# Shaping a minibinder against a carboxymuconolactone decarboxylase-like protein

Our target was a carboxymuconolactone decarboxylase-like domain-containing protein from Methanosarcinales, possibly just one domain of it. The site was almost entirely helical, with aliphatic and aromatic side chains set among lysines and glutamates.

Target sequence: MDMLERLKETNELVKQLHKEYPELTGALTELYKKTGAEGALPKKTKLITLIALAVASKCEWCIAYHVKRALEAGVTKDEMVEACYLTALVFGTSSWMARFVIFI

Starting minibinder, 91 residues: SAEHEIAFKLFDVYDIIAENDFSSDDTFKIYDFQTDLLDLIMNDRGKPDIEEKIKDKLEELLDSLDEEDKTEETEEALKDFAQAAIDYGNS

In silico complex, binder last:
């Protein structure tokens, strides 16, 4: 399945979830909004945490997305690499960790 | 790649939807617009009228959104997604 077909499927699924499960989907959207808002963690710290979670989930697209957002916010390569090693500490040195280094 | 750029701009729009309190109607209009543009570039890539069709869809969307939902940030994100679609469709 090519990337555009996957994007269309994602877009249609998100729309369907809003239609069929407005309360749960709305709650998820609100969670996203509140966790992204200023709080106890600095914005860079939140973004670095999301990179570590993306590497742990072994989702190449999630990694690319969060690395892009982190770079836009001024997160450095060294900071992202350290987050990746923290992931390895808990989840092991899988092939996804090597793939993360390719993205940076 | 052009496909990666489309994906990044599509998710930028998701960020705008999550950060704003759009009406339910406008939220669905935005999702439909994104699906329509993805369909256009998958089906009509390289055709001479694809840029015009994408611009027409963008204009139709912007005209249909409630004014209070049409912030500068929202318009910019939608235009950026449309531009990524145009760049792909012309390649």
């Amino acid at each position: 399945m090519d990337m555009l077909e996957r994007l269309k499927e994602t877009n249609e699924l998100v729309k369907q979830l809003h239609k069929e499960y407005p309360e749960l989907t709305g709650a998820l959207t609100e969670l996203y909004k509140k966790t992204g808002a200023e709080g106890a963690l600095p914005k860079k710290t939140k973004l670095i945490t999301l990179i570590a979670l993306a590497v742990a989930s072994k989702c190449e697209w999630c990694i690319a997305y969060h690395v892009k957002r982190a770079l836009e916010a001024g997160v450095t390569k060294d900071e992202m690499v350290e987050a990746c090693y923290l992931t390895a500490l808990v989840f092991g040195t899988s092939s996804w960790m090597a793939r993360f280094v390719i993205f940076i | 790649s052009a496909e990666h750029e489309i994906a990044f701009k599509l998710f930028d729009v998701y960020d705008i939807i999550a950060e704003n309190d759009f009406s339910s109607d406008d939220t669905f209009k935005i999702y439909d617009f994104q699906t329509d543009l993805l369909d256009l570039i998958m089906n009509d890539r390289g055709k001479p009228d694809i840029e015009e069709k994408i611009k027409d869809k963008l204009e139709e969307l912007l005209d249909s959104l409630d004014e209070e939902d049409k912030t500068e940030e929202t318009e910019e994100a939608l235009k950026d997604f449309a531009q990524a679609a145009i760049d792909y469709g012309n390649s």

The binder faced this site mainly with its first two helices. Each variant was built on the best design so far, the incumbent, and compared with it. All structures and effects on binding were computed, and none was tested experimentally.

## Variant 1: p.Leu38Arg

Once p.Leu38Arg was introduced, the predicted interaction weakened sharply. In the binder's second helix, Leu38 had rested against target Leu7 and Lys8. With arginine, the binder could not be placed reliably, so we had no new contacts to read. This version of the interface apparently accommodated the long, charged side chain poorly, and the starting design stayed.

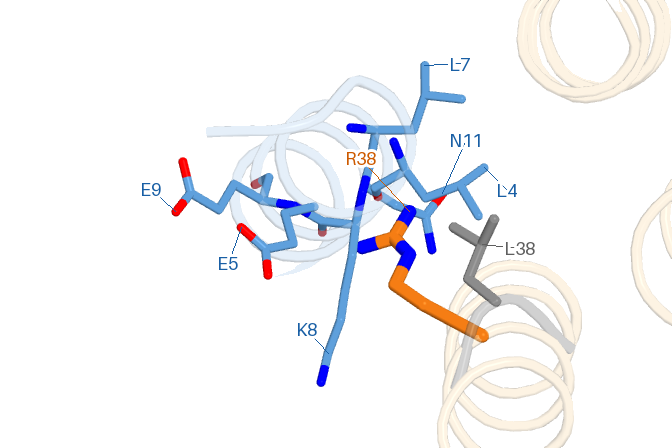
Here p.Leu38Arg is laid onto the earlier design's pose, with the old side chain gray, the new one orange, and target Leu4, Glu5, Leu7 and Lys8 blue. The close-ups each come from a single predicted structure, whose polar contacts are dashed; the text counts only contacts that most of the models share.

## Variant 2: p.Met42Leu

As for p.Met42Leu, this variant was predicted to bind much like the incumbent. Further along the second helix, Met42 had touched target Leu4, Glu5 and Lys8. The shorter leucine kept Leu4 and Glu5 but fell short of Lys8, suggesting that this contact mattered little. Methionine stayed.

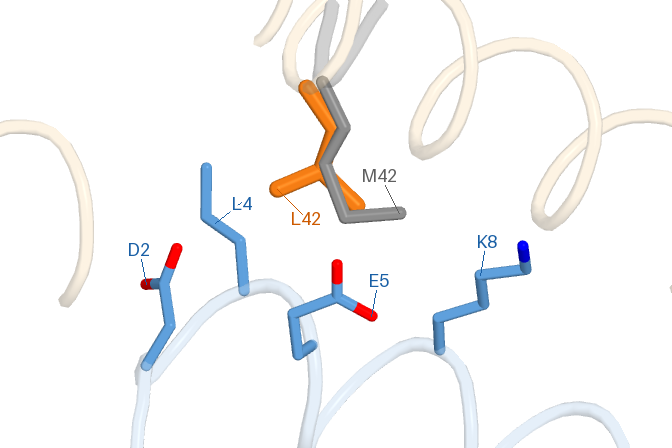
The mutation p.Met42Leu appears beside target Asp2, Leu4, Glu5 and Lys8.

## Variant 3: p.Phe8Trp

The mutation p.Phe8Trp made predicted binding essentially no different. On the binder's first helix, Phe8 had lain against target Ala64 and Lys68, whereas tryptophan met only Lys68. Binder Asp12 also came near the like charge of target Glu72. Either ring seemed able to cover the lysine's hydrocarbon stem, and the incumbent remained.

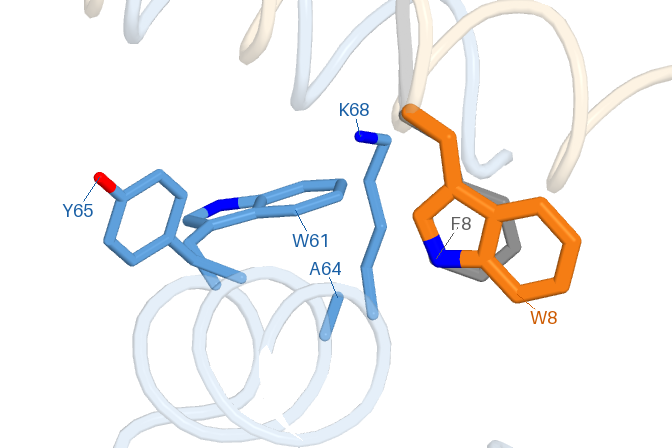
Target Trp61, Ala64, Tyr65 and Lys68 are drawn around p.Phe8Trp.

## Variant 4: p.Phe8Trp, p.Leu10Tyr and p.Phe28Leu

Put simply, p.Phe8Trp, p.Leu10Tyr and p.Phe28Leu together made the modelled binder stick more tightly. In the first helix, Leu10 had only grazed target Leu7 and Asn11. Tyrosine settled against both, reached target Trp61 and hydrogen-bonded to Asn11, while binder Tyr14 gave up its own bond to that asparagine. Binder Trp8 met target Lys68 and Leu71, and Leu28, in the binder's second helix, kept target His18 and Lys19 but lost Lys15.

Tyrosine offered a tempting explanation, since it combines a broad ring with a polar tip and the tryptophan alone had been neutral. Still, the credit belonged to the group, and all three mutations were carried forward.

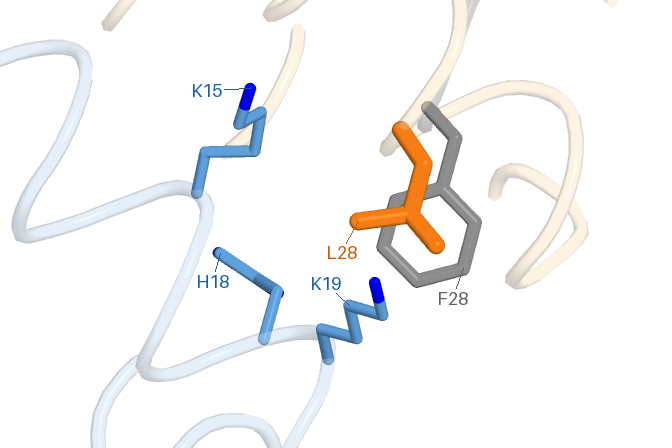
This view shows p.Phe28Leu with target Lys15, His18 and Lys19.

## Variant 5: p.Leu38Arg

Here p.Leu38Arg was examined on the new incumbent, and predicted binding was greatly diminished. Binder Leu38 had still leaned on target Leu7 and Lys8, and its replacement again left no trustworthy arrangement of the complex. Contacts therefore could not settle the cause. Leucine was retained.

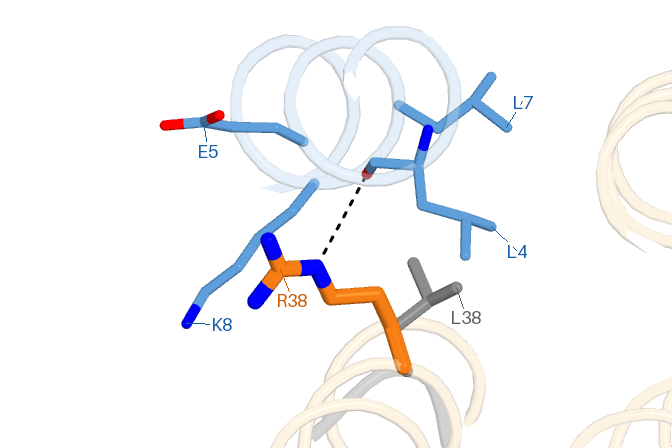
The mutation p.Leu38Arg is shown with target Leu4, Glu5, Leu7 and Lys8.

## Variant 6: p.Ala18Gln

After p.Ala18Gln, computed binding improved. In the incumbent, Ala18, late in the first helix, had scarcely reached target Thr29 and Lys33. Glutamine extended to the ring of target Tyr32, and binder Phe11 picked up target Leu7. The longer side chain plausibly filled space that a methyl group left open. This variant became the incumbent.

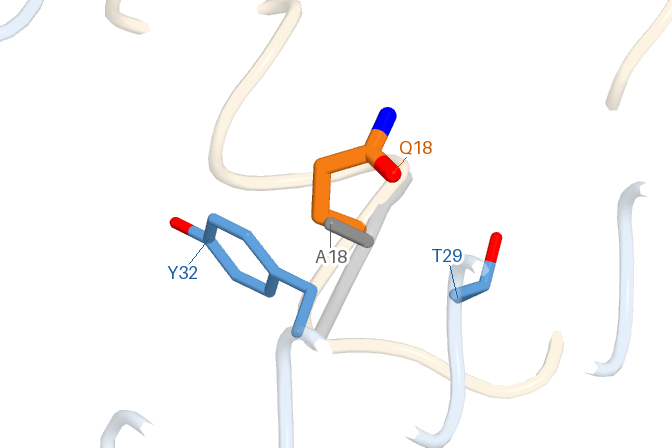
Target Thr29 and Tyr32 are drawn beside p.Ala18Gln.

## Variant 7: p.Leu38Arg

Once p.Leu38Arg was introduced into this incumbent, the predicted interaction weakened. Arginine preserved leucine's contacts with target Leu7 and Lys8, lay against target Leu4, hydrogen-bonded to its backbone and formed a salt bridge with target Glu5.

However, it also put positive charge beside Lys8. Among other shifts, binder Ala7 and Phe11 lost target Leu7, and binder Tyr14 lost target Trp61. Those costs may have outweighed the new bonds, and the mutation was dropped.

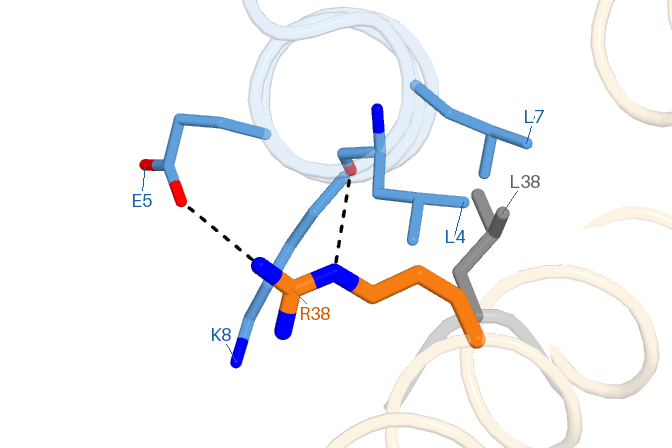
Here p.Leu38Arg sits among target Leu4, Glu5, Leu7 and Lys8.

## Variant 8: p.Tyr10His, p.Thr27Lys and p.Thr35Ser

As for p.Tyr10His, p.Thr27Lys and p.Thr35Ser, the combined variant was predicted to bind far more loosely. Histidine kept tyrosine's contact with target Leu7 and its hydrogen bond to target Asn11, but missed target Trp61. On the binder's second helix, Lys27 only brushed target His18, where threonine had rested, and neighbouring Leu28 lost His18 too. Binder Ser35 retained hydrogen bonds to target Asn11 and Glu12 without threonine's packing against Glu12.

So the hydrogen bonds survived while the packing thinned. That was a plausible cause, though no single mutation could be blamed. None was kept.

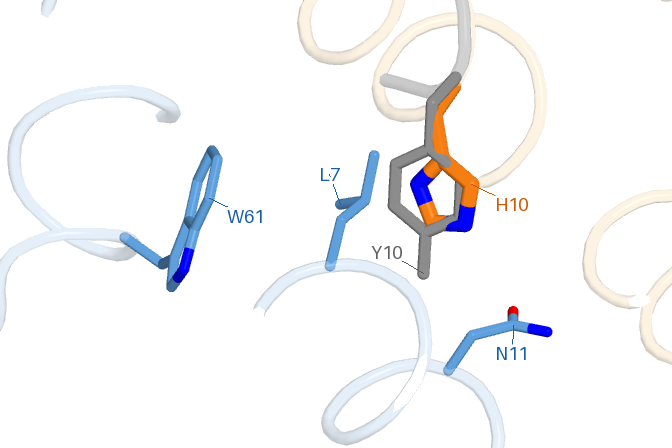
This view shows p.Tyr10His with target Leu7, Asn11 and Trp61.

## Variant 9: p.Gln18Trp

The mutation p.Gln18Trp left expected binding about the same. Where glutamine had met target Tyr32, tryptophan also covered the target's Leu28 and Thr29, although the binder's own Leu28 slipped off target His18. Extra bulk apparently brought no net benefit once Tyr32 was reached, and glutamine stayed.

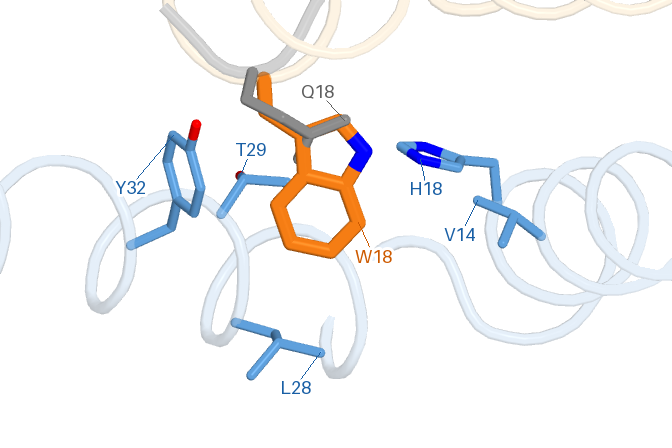
The mutation p.Gln18Trp appears with target Val14, His18, Leu28, Thr29 and Tyr32.

## Variant 10: p.Ala7Val and p.Gln34Leu

In short, p.Ala7Val and p.Gln34Leu were predicted to make the binder stick more tightly. In the first helix, Ala7 had touched target Met3 and Leu7, whereas valine touched Met3 and Trp61. In the second, Gln34 had hardly met target Asn11, whereas leucine lay against it.

Elsewhere, binder Gln18 gained a hydrogen bond to target Thr29, binder Tyr10 and Tyr14 left Trp61, and binder Phe11 left Leu7. Added nonpolar surface may have improved the fit, but the mutations' shares could not be separated. Both entered the incumbent.

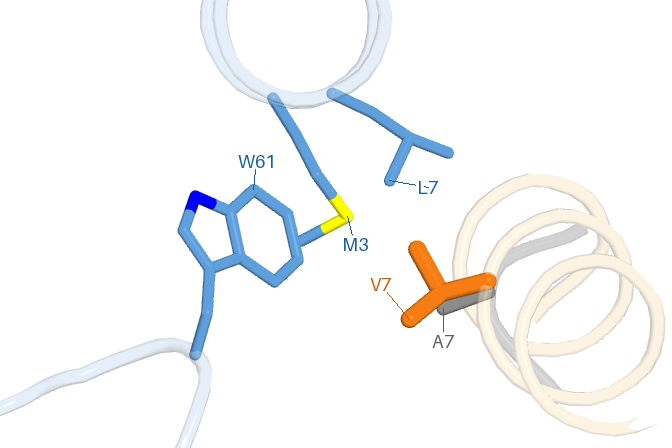
Target Met3, Leu7 and Trp61 are drawn around p.Ala7Val.

## Variant 11: p.Gln18Leu

Next p.Gln18Leu was examined, and modelled binding was largely unaffected. Leucine could not make glutamine's hydrogen bond to target Thr29, but it still reached target Tyr32. Glutamine, tryptophan and leucine all shared that contact, so reach probably mattered here more than polarity. The incumbent kept glutamine.

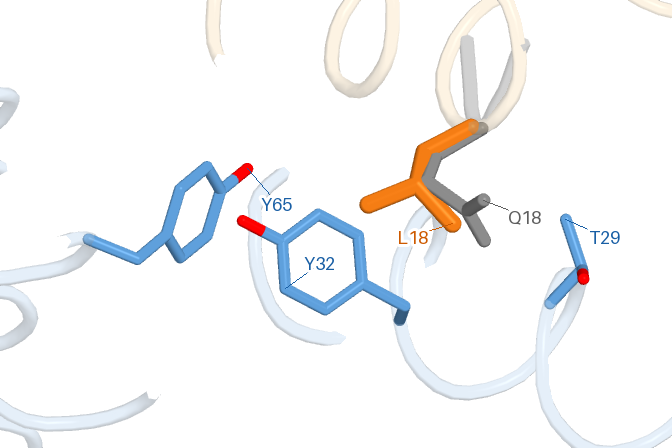
Here p.Gln18Leu appears beside target Thr29, Tyr32 and Tyr65.

## Variant 12: p.Tyr31Gln

After p.Tyr31Gln, predicted binding deteriorated. From the binder's second helix, Tyr31 had spread across target Val14, Lys15 and His18. Glutamine preserved a backbone hydrogen bond with target Asn11 but rested only on Lys15. A slim, flexible amide was presumably a poor substitute for a broad ring on this patch, and tyrosine stayed.

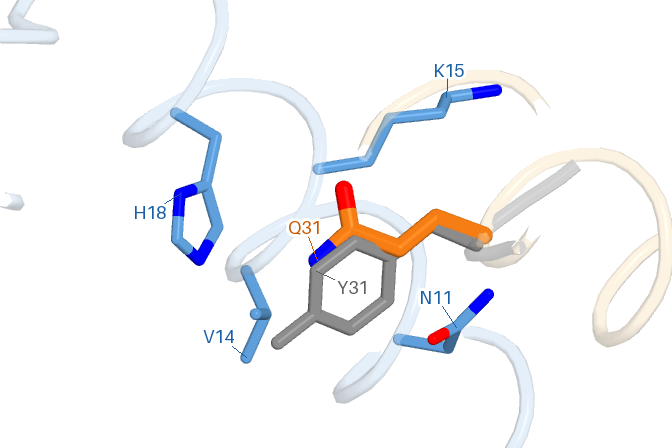
This view shows p.Tyr31Gln with target Asn11, Val14, Lys15 and His18.

## Variant 13: p.Leu38Arg

Once p.Leu38Arg was introduced here, the predicted interaction strengthened. Like leucine, arginine lay along target Leu7 and Lys8, and it added a hydrogen bond to the backbone of target Leu4. It remained near Lys8's positive charge and made no salt bridge. Binder Tyr10 regained target Trp61, while binder Ile41 and Met42 shed some packing.

What had changed since variant 7? Only binder Val7 and Leu34, which together may have seated the helices so that arginine fitted at less cost. The contacts alone did not fully explain the reversal. Arginine was carried forward.

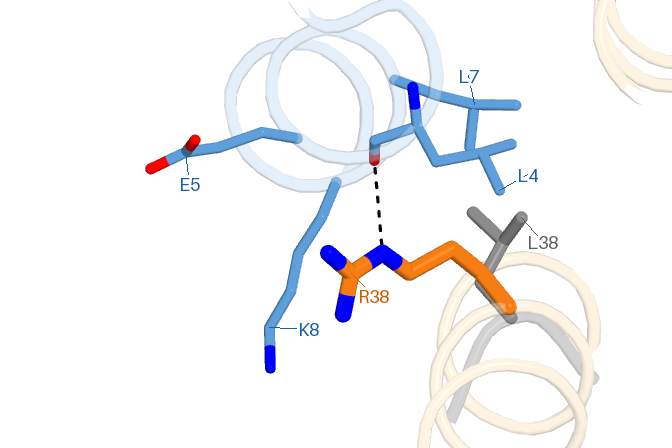
Target Leu4, Glu5, Leu7 and Lys8 are drawn around p.Leu38Arg.

## Variant 14: p.Tyr10Ile

As for p.Tyr10Ile, this variant was predicted to bind much more loosely. Binder Tyr10 had spanned target Leu7, Asn11 and Trp61, hydrogen-bonding to Asn11, whereas isoleucine reached only Leu7. Binder Tyr14 took up a bond to Asn11, evidently without making up the difference. The position seemed to need tyrosine's combination of length, ring and hydroxyl, and the incumbent stood.

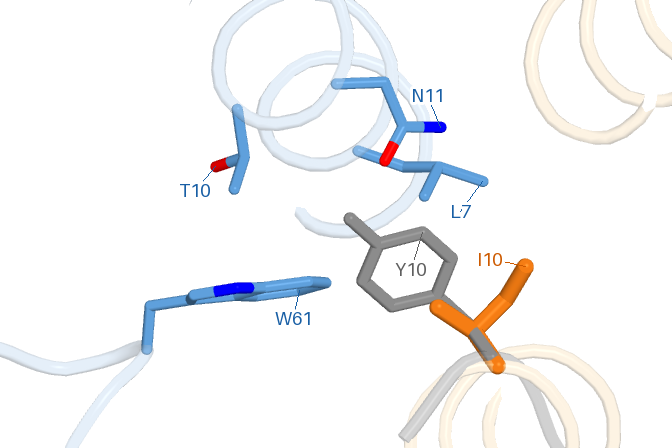
The mutation p.Tyr10Ile appears with target Leu7, Thr10, Asn11 and Trp61.

## Variant 15: p.Leu34Phe

The mutation p.Leu34Phe made computed binding weaker. Both side chains touched target Asn11, but with phenylalanine, binder Thr35 lost its packing against target Glu12, as did binder Asp39 against target Lys8. The larger, rigid ring may have nudged the second helix out of place. Leucine stayed.

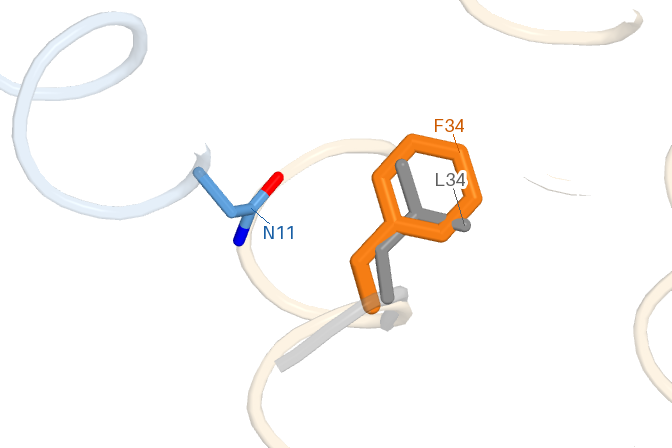
Here p.Leu34Phe is shown beside target Asn11.

## Variant 16: p.Ile6Phe

Put simply, p.Ile6Phe made the modelled binder stick less tightly. From the first helix, either side chain met target Leu4. With phenylalanine, however, binder Glu3 lost target Met3 and Leu4. The ring perhaps displaced the start of the helix, at a cost that gains elsewhere, including a hydrogen bond from binder Tyr10 to target Trp61, did not repay. Isoleucine was retained.

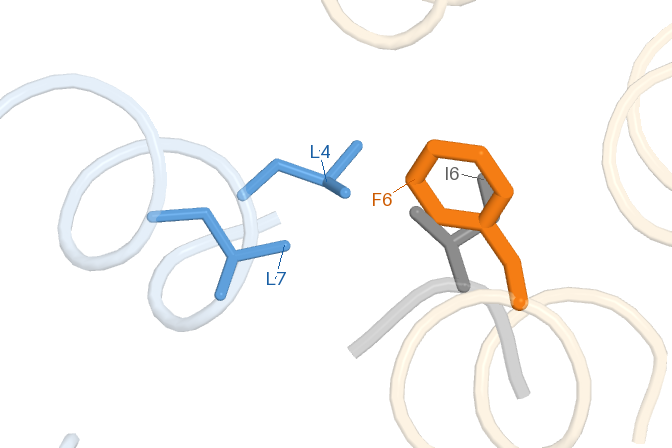
This view shows p.Ile6Phe with target Leu4 and Leu7.

## Variant 17: p.Val7Met

Here p.Val7Met was examined, and predicted binding was essentially unaffected. Methionine kept valine's contacts with target Met3 and Trp61 and stretched on to target Ala64 and Phe103. Binder His4 also replaced Glu3 against Met3. The cost of ordering a flexible side chain may have offset the extra reach, and valine stayed.

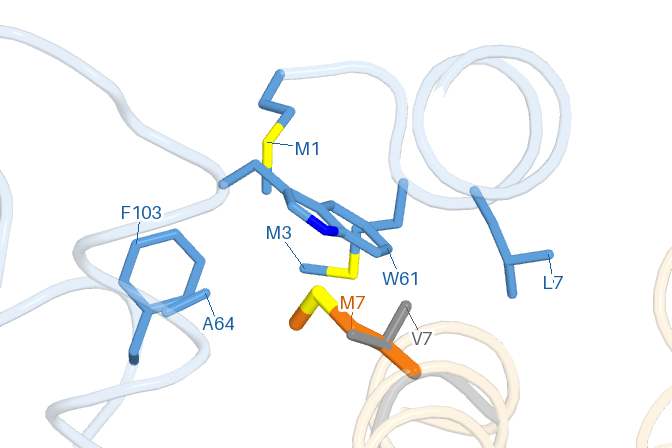
Target Met3, Leu7, Trp61, Ala64 and Phe103 are drawn around p.Val7Met.

## The resulting design and the target's preferences

The best design overall was variant 13, predicted to bind far better than the start. It carried p.Ala7Val, p.Phe8Trp, p.Leu10Tyr, p.Ala18Gln, p.Phe28Leu, p.Gln34Leu and p.Leu38Arg.

Final sequence: SAEHEIVWKYFDVYDIIQENDFSSDDTLKIYDFLTDLRDLIMNDRGKPDIEEKIKDKLEELLDSLDEEDKTEETEEALKDFAQAAIDYGNS

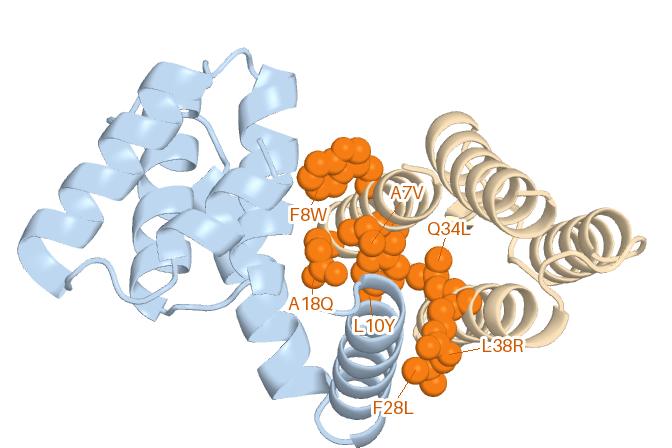
The whole final complex shows the target in pale blue, the binder in pale orange, and the side chains that differ from the start as orange spheres.

So what did this target want? The predictions favored tyrosines at binder positions 10 and 31, the first covering target Leu7 and hydrogen-bonding to Asn11, the second lying across target Val14, Lys15 and His18. At binder position 18 they favored enough length to reach target Tyr32, whether polar or not. Valine at 7 and leucine at 34 were favored as a pair, while methionine at 7, either tested ring at 8 and leucine at 42 were tolerated.

Around this core, binder Asp15 hydrogen-bonded to target Tyr32 and Tyr65, and binder Asp12, Asp21, Asp32 and Asp39 paired with target lysines, although no variant tested their importance.

The predictions argued against trading the tyrosines at 10 and 31 for smaller side chains, and against phenylalanine at binder positions 6 and 34. At position 38, they favored leucine in the earlier designs, and arginine only once the binder had Val7 and Leu34 in place.